Q: What chemical problem does this site pose for an antibody?

A: The target, a peptidoglycan binding-like domain-containing protein from Actinomadura craniellae, presents a largely helical surface that mixes arginines, acids and aromatic rings. A binder must accommodate both kinds of charge and satisfy the polar groups it covers.

Q: These are the starting sequences.

Target: MWQYILYADNNMLWSEVDCVFGGGTAAATRQWQRAEGLTADGVVGPNTRGRADNYLAANGTAVTYFGATGTLSFTRSSGAGYYYYNGIRITYNRSGGTLPGC

Antibody Fv: VH: QVQLQETGGGLVQPGASMKLSCKASGFDIEDYNIYWVRQRPGQGLEWVAWIYAYDDTTDYNDKVKGRATITRDTSSNTAYLQMSSLTSEDTAVYYCARLGNNEDYWGQGTTVTVSS VL: DIVLTQTPLTLPVSPGQRATISCRASQSLLRRNKNLLQWYQQKPGQPPKLLVYWGSNLLSGVPARFSGSGSGTDFTLTIHPVEPEDFATYFCQQSDDLSRTFGGGTKLEIK

Backbone model:
């Protein structure tokens, strides 16, 4: 989910979304944090997640992220702390992994 | 079907401790940020504490920092607020809430009265 | 740390008139093109109820006589025409940080 937010906020190209929290993701995260007026440490902590959460709007089980360049629609699963994008399971807090689409 | 219910209020002595409970139903409490918000008699709303979804990161209003603890128990689907060293300034209705951007869910509140 | 200052503290109005309630923030709440400010209504003995989110968006089921406006640091809730069920206390709330601080409240009273 975090890389999808970076993409929707014009900090990461879609081709760079690889579900791996590496140096490129950390750099894009610092860029995002600066644009949001946060400490740009490249770490997705509660303040960074909480700021991104402020651009979410719920509609039943659908959750829309209102990004700088467009919107993303997720479906929230109950009890597991993850979302679906285009039917592909993703997690908000996961970094580094083997799941398609993150 | 989302519901929150506070319990544990009542009359307490100055200097005592309290523990409030917030039972959630219709959703898993671990999936959402949970807030405690209080309202003193005839006054406005004041946030007390929050616990963040997934990782249990917490923060507190400066007025209660050091004497308040917010926790969550996923097995009972319940959040808690513990406070110690209570004074008359802590007399309030205490609400637990799940606050989003375009949705809000509140309990009915539980009243805590601190007097001798 | 974000302080919200509401004015007036008490607003007497007659049914059918316009009510205007102000909220001033200690810092800009504008992020991108969204104002991270909400308006709540509270009736005695009840929890608060969300009316407006992101400064100007009415929650589904909220009557069209309510409107939110303003940007940055200065925000307004307008009720026109005021109906008998609208006599309540109104709070602004910021969501720019996780503390979600509230304004001091404005009590809308029958004149």
């Amino acid at each position: 989910m975090w890389q999808y937010i970076l993409y929707a906020d014009n900090n990461m190209l879609w081709s760079e979304v690889d579900c791996v929290f590496g140096g490129g993701t950390a750099a894009a995260t610092r860029q995002w944090q600066r644009a949001e007026g946060l400490t740009a440490d490249g770490v997705v902590g509660p303040n960074t997640r909480g700021r991104a959460d402020n651009y979410l709007a719920a509609n039943g089980t659908a959750v829309t992220y209102f990004g700088a360049t467009g919107t993303l629609s997720f479906t929230r699963s109950s009890g597991a702390g993850y979302y679906y994008y285009n039917g592909i399971r993703i997690t908000y807090n996961r970094s580094g992994g083997t799941l398609p689409g993150c | 079907q989302v519901q929150l219910q506070e319990t544990g209020g009542g009359l307490v002595q100055p200097g005592a401790s309290m523990k409030l409970s917030c039972k959630a139903s219709g959703f898993d409490i671990e999936d959402y940020n949970i807030y405690w918000v209080r309202q003193r008699p005839g006054q406005g709303l004041e946030w007390v504490a929050w616990i963040y979804a997934y990782d249990d990161t917490t923060d507190y209003n400066d007025k209660v920092k050091g004497r308040a603890t917010i926790t969550r128990d996923t097995s009972s689907n319940t959040a808690y607020l513990q406070m110690s060293s209570l004074t008359s300034e802590d007399t309030a209705v205490y609400y637990c809430a799940r606050l989003g951007n375009n949705e809000d869910y509140w309990g009915q509140g539980t009243t805590v009265t601190v007097s001798s | 740390d974000i302080v919200l200052t509401q004015t007036p503290l008490t607003l007497p109005v007659s049914p059918g008139q316009r009510a205007t309630i102000s909220c001033r923030a200690s810092q800009s709440l504008l992020r991108r093109n969204k104002n991270l400010l909400q308006w709540y209504q509270q009736k005695p003995g009840q929890p608060p109820k969300l009316l407006v989110y992101w400064g100007s968006n009415l929650l589904s089921g909220v009557p069209a006589r309510f409107s939110g406006s303003g940007s940055g640091t200065d925000f307004t809730l307008t009720i026109h025409p005021v109906e008998p069920e609208d006599f309540a206390t109104y709070f602004c709330q910021q969501s720019d940080d996780l503390s979600r601080t509230f304004g001091g409240g404005t009590k809308l009273e029958i004149k």

How should I read the answers?

A: All structures and binding changes are computed, not measured. H: and L: mark the antibody's heavy and light chains, each numbered sequentially, and unprefixed residues belong to the target. Each round is compared with the reference, the best design so far.

Q: Are L:R32Y, L:K34R and L:L98K together likely to strengthen binding?

A: No, they probably weaken it. In the reference, L:Arg32 in CDR-L1 forms salt bridges with Asp9 and Glu36, L:Lys34 rests on Phe66, and L:Leu98 in CDR-L3 touches Pro46. The mutant has no reliable predicted pose. Tyrosine cannot form those salt bridges, but no single mutation can be blamed.

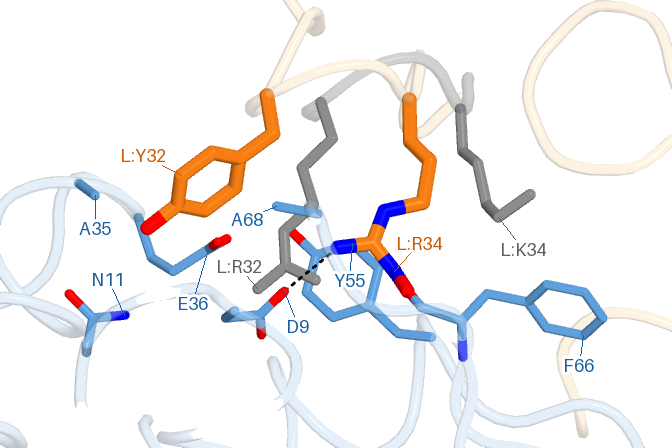
L:R32Y and L:K34R near Asp9, Glu36 and Phe66, with old side chains gray, new ones orange and target residues blue. Here and below, any dashes link polar atoms that lie close in one sampled model; the text counts only contacts that most of the models share.

Q: Evaluate H:Y52D: better binder, worse binder, or equivalent?

A: A far better binder, by prediction. This CDR-H2 tyrosine lies against Arg49 and hydrogen-bonds to Asp53. Aspartate instead touches Pro46 and forms a salt bridge with Arg49, joining H:Asp55 there. That pairing plausibly outweighs the hydrogen bonds lost in CDR-H1. This becomes the reference.

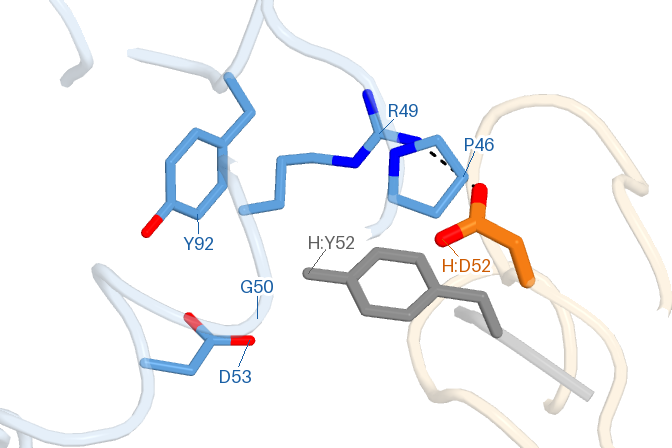
H:Y52D with Pro46, Arg49 and Asp53.

Q: Rate H:D52F, H:D55E and L:R31Y together: helps, hurts, or neutral?

A: They are predicted to hurt badly. Both aspartates pair with Arg49 in the reference, while L:Arg31 lies against Arg51 and Tyr55. The mutant cannot be placed with confidence. Removing one acid and lengthening the other may disrupt the pairing, though the effects cannot be separated.

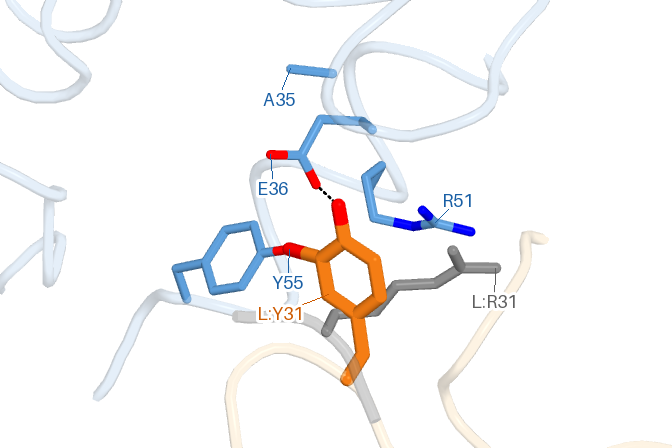
L:R31Y with Glu36, Arg51 and Tyr55.

Q: Is L:R32M likely to strengthen binding?

A: No, it probably weakens it greatly. Besides its salt bridges, the arginine hydrogen-bonds to Tyr65 and the Phe66 backbone. Methionine is long but uncharged, and no dependable pose emerges, suggesting that length cannot replace this polar chemistry.

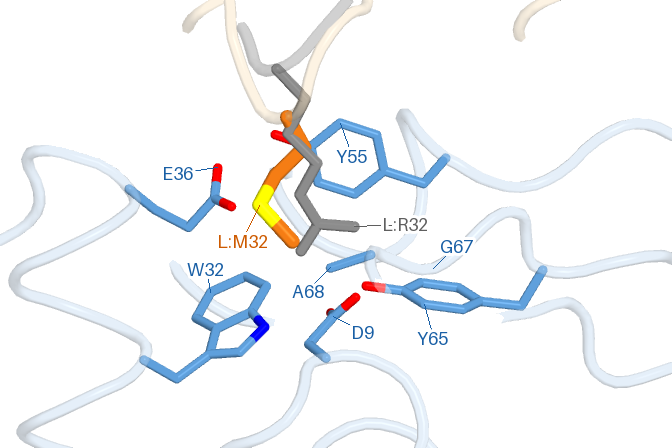
L:R32M with Asp9, Glu36 and Tyr65.

Q: Evaluate L:L36F: better, worse, or equivalent?

A: Equivalent in the model. The CDR-L1 leucine touches Asn54, and phenylalanine also reaches Arg51 and Tyr55. Meanwhile L:Arg31 trades its Tyr55 contact for a hydrogen bond to the Glu36 backbone. The broader packing brings no clear gain, so leucine stays.

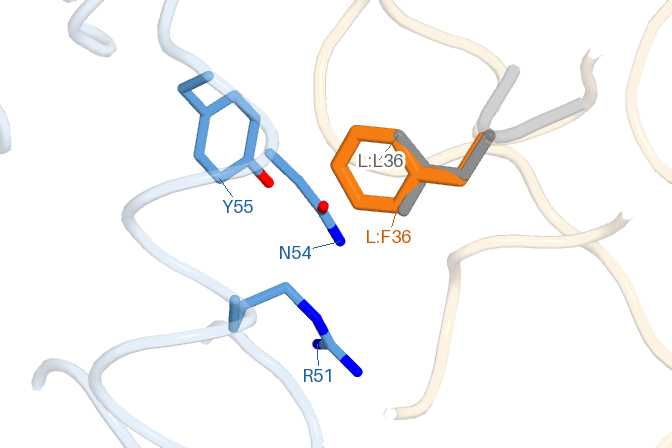
L:L36F with Arg51, Asn54 and Tyr55.

Q: Rate H:E30D: helps, hurts, or neutral?

A: Neutral, as computed. Neither acid at this CDR-H1 position makes lasting contact with the target, although nearby H:Tyr32 settles against Arg76. The reference stands.

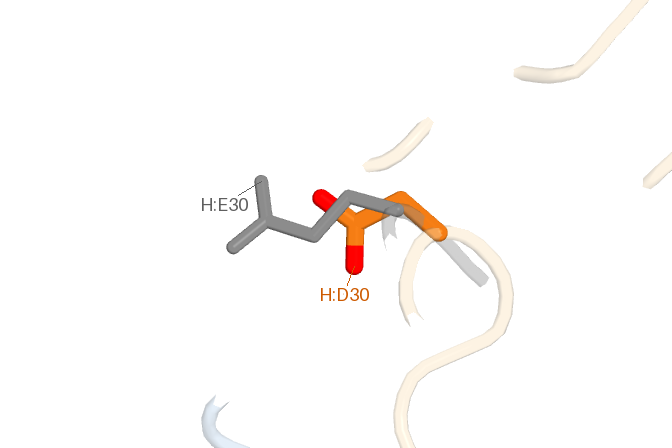
H:E30D, with no target residue close enough to draw.

Q: Is L:R32K likely to strengthen binding?

A: No, it probably weakens it. Lysine keeps both salt bridges and the Tyr65 hydrogen bond but loses the bond to the Phe66 backbone, and L:Arg31 slips off Arg51. Arginine's broad guanidinium group may suit this acidic patch better than a compact amine.

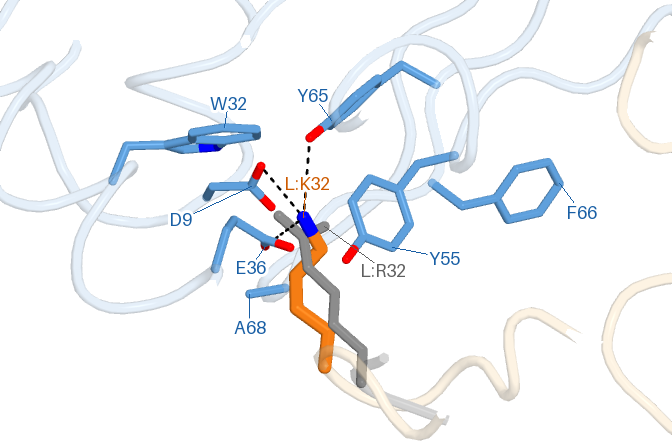
L:R32K with Asp9, Glu36, Tyr65 and Phe66.

Q: Evaluate H:Y32E: better, worse, or equivalent?

A: A better binder, the model predicts. The CDR-H1 tyrosine only grazes Arg76, whereas glutamate sits against Gly81. H:Val2 and H:Arg98 gain contacts with Gly79, while H:Asp28 leaves it. Negative charge near Arg76 may help, but the glutamate makes no salt bridge, so a better-seated loop is also plausible. This becomes the reference.

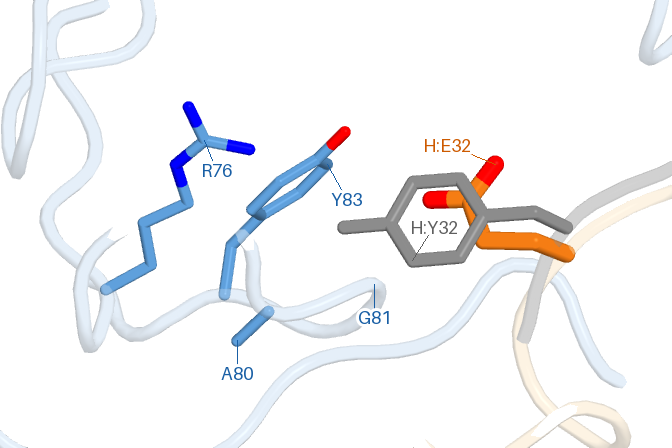
H:Y32E with Arg76 and Gly81.

Q: Rate H:F27Y, L:L36F and L:S95H together: helps, hurts, or neutral?

A: They are expected to help. Either ring at H:27 merely brushes Gly79, and L:Phe36 again spans Arg51, Asn54 and Tyr55. In CDR-L3, histidine keeps the hydrogen bond that serine's backbone makes to Asn54, and adds side-chain bonding and packing there. L:Arg32 loses its Phe66 bond, which is apparently dispensable here.

Since L:L36F alone was predicted neutral, histidine is a tempting explanation, but it is never tested alone. All three mutations enter the reference.

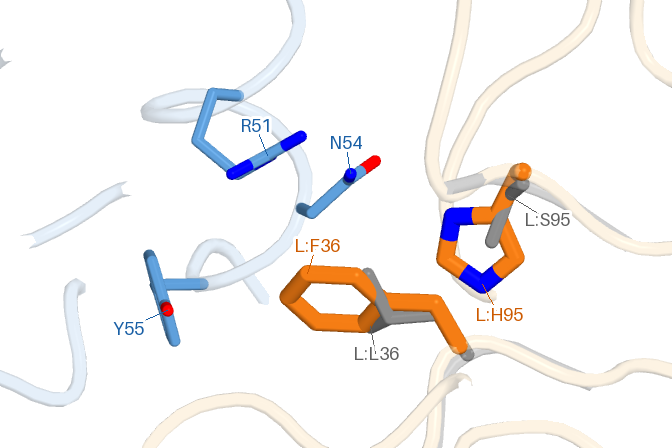
L:L36F and L:S95H with Arg51, Asn54 and Tyr55.

Q: Are H:D52Y, L:R32K and L:H95S together likely to strengthen binding?

A: No, they probably weaken it. Tyrosine touches Pro46 and Arg49 without a salt bridge, and H:Asp55 loses its bridge too. Lysine still pairs with Asp9 and Glu36, while serine keeps only the backbone bond to Asn54. The result fits earlier rounds, but each mutation's share is unknown.

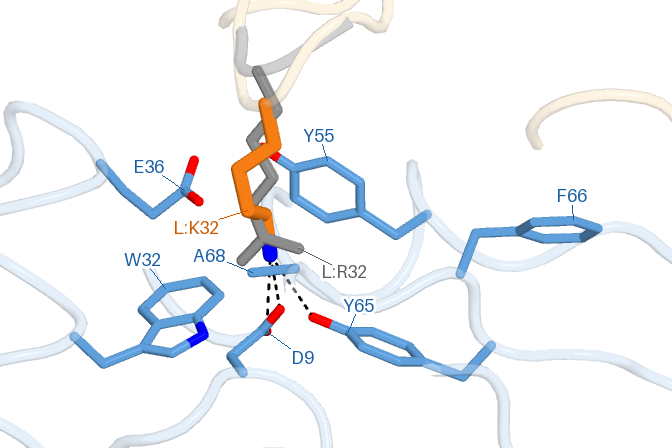
L:R32K with Asp9, Glu36, Tyr55 and Tyr65.

Q: Evaluate H:N101K: better, worse, or equivalent?

A: Predicted to be equivalent. This CDR-H3 asparagine hydrogen-bonds to the backbones of Asn54 and Leu56. Lysine instead lies along Asp53, Leu56 and Tyr83, bonding to Tyr83 and, backbone to backbone, to Ala58. Neighbouring H:Asn102 switches its bond from Ala58 to Leu56. One network seems to replace another, and asparagine stays.

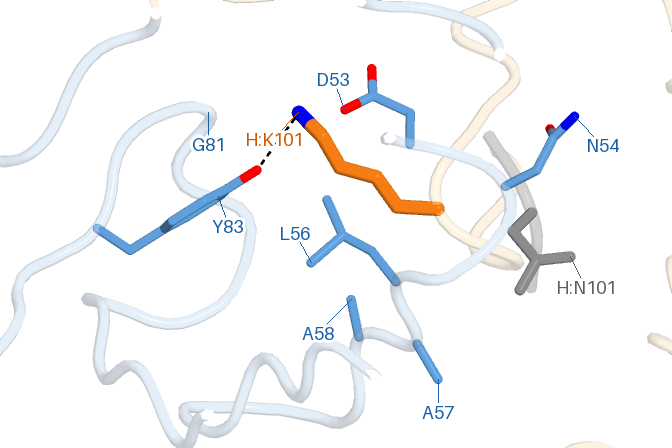
H:N101K with Asp53, Asn54, Leu56, Ala58 and Tyr83.

Q: Rate L:F36Y: helps, hurts, or neutral?

A: It hurts, according to the prediction. Tyrosine keeps Asn54 and Tyr55 but loses Arg51. Leucine also lacked that contact at no apparent cost, so the trouble may be the added hydroxyl, which finds no hydrogen bond with the target. Phenylalanine stays.

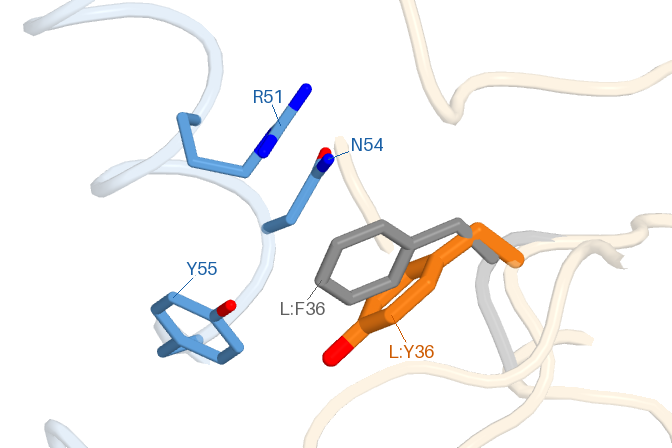
L:F36Y with Arg51, Asn54 and Tyr55.

Q: Is H:E32Y likely to strengthen binding?

A: No, it probably weakens it. The Gly81 contact gives way to a glancing touch on Arg76, while H:Tyr54 leaves Arg94 and H:Asn101 stops packing against Asn54. Glutamate is thus favored in a second background and stays.

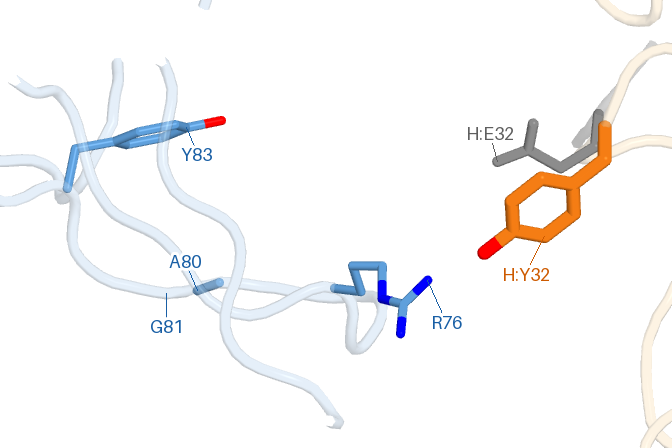
H:E32Y with Arg76 and Gly81.

Q: Evaluate L:R31K: better, worse, or equivalent?

A: Computed to be equivalent. Both residues lie against Arg51 despite sharing its positive charge. Lysine gives up the hydrogen bond to the Glu36 backbone, which seems to matter little. The reference is unchanged.

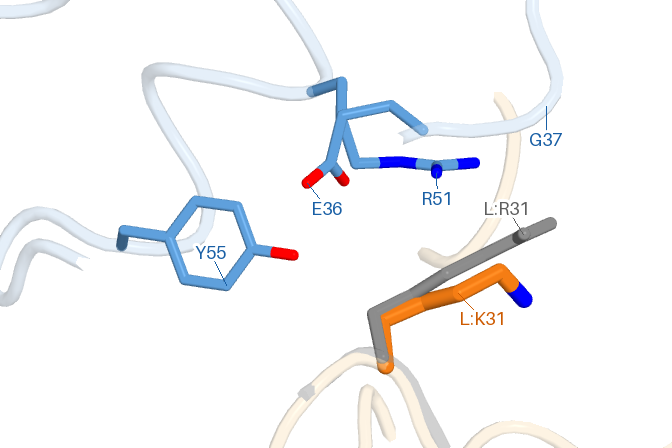
L:R31K with Glu36 and Arg51.

Q: Rate L:R32I: helps, hurts, or neutral?

A: It is predicted to hurt, and arginine stays. Isoleucine touches only Ala35, giving up both salt bridges and the packing on Tyr55 and Ala68. A short, branched hydrocarbon presumably can neither reach nor complement the two acids.

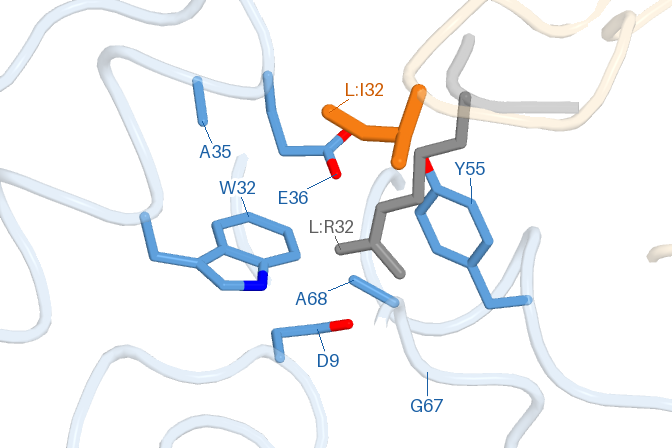
L:R32I with Asp9, Ala35, Glu36 and Tyr55.

Q: Which design comes out best?

A: The one carrying H:F27Y, H:Y32E, H:Y52D, L:L36F and L:S95H. It is predicted to bind far better than the start, with a confidently modelled interface.

Its sequence is: VH: QVQLQETGGGLVQPGASMKLSCKASGYDIEDENIYWVRQRPGQGLEWVAWIDAYDDTTDYNDKVKGRATITRDTSSNTAYLQMSSLTSEDTAVYYCARLGNNEDYWGQGTTVTVSS VL: DIVLTQTPLTLPVSPGQRATISCRASQSLLRRNKNFLQWYQQKPGQPPKLLVYWGSNLLSGVPARFSGSGSGTDFTLTIHPVEPEDFATYFCQQHDDLSRTFGGGTKLEIK

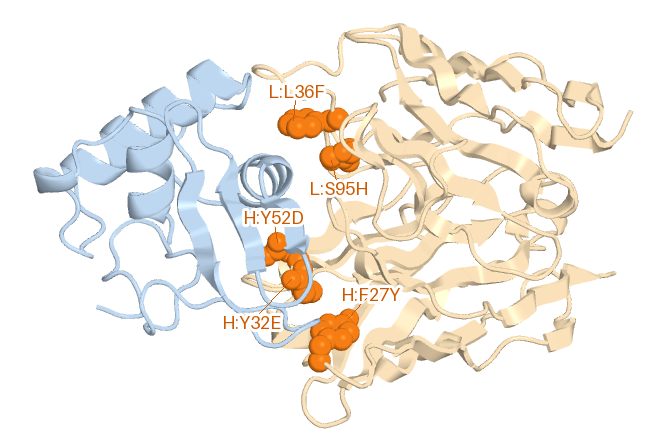
The final complex, with the target pale blue, the binder pale orange and side chains that differ from the start as orange spheres.

Q: What does this target want from a binder?

A: The predictions favor opposite charges at two anchors: arginine at L:32 against Asp9 and Glu36, and aspartate at H:52 facing Arg49 alongside H:Asp55. They also prefer glutamate to tyrosine at H:32, near Gly81 and Arg76.

Between the anchors, the modelled interface surrounds Asn54 with L:His95, L:Phe36, L:Trp54 and H:Asn101, and it pairs L:Asp96 with Arg51 and H:Glu103 with Arg76. The separate value of these contacts is less certain. Aspartate at H:30 and lysine at H:101 or L:31 appear tolerated.

The predictions argue against uncharged residues or even lysine at L:32, aromatic rings at H:52, and tyrosine at L:36. Matching the target's charges appears more useful than simply covering more of its surface.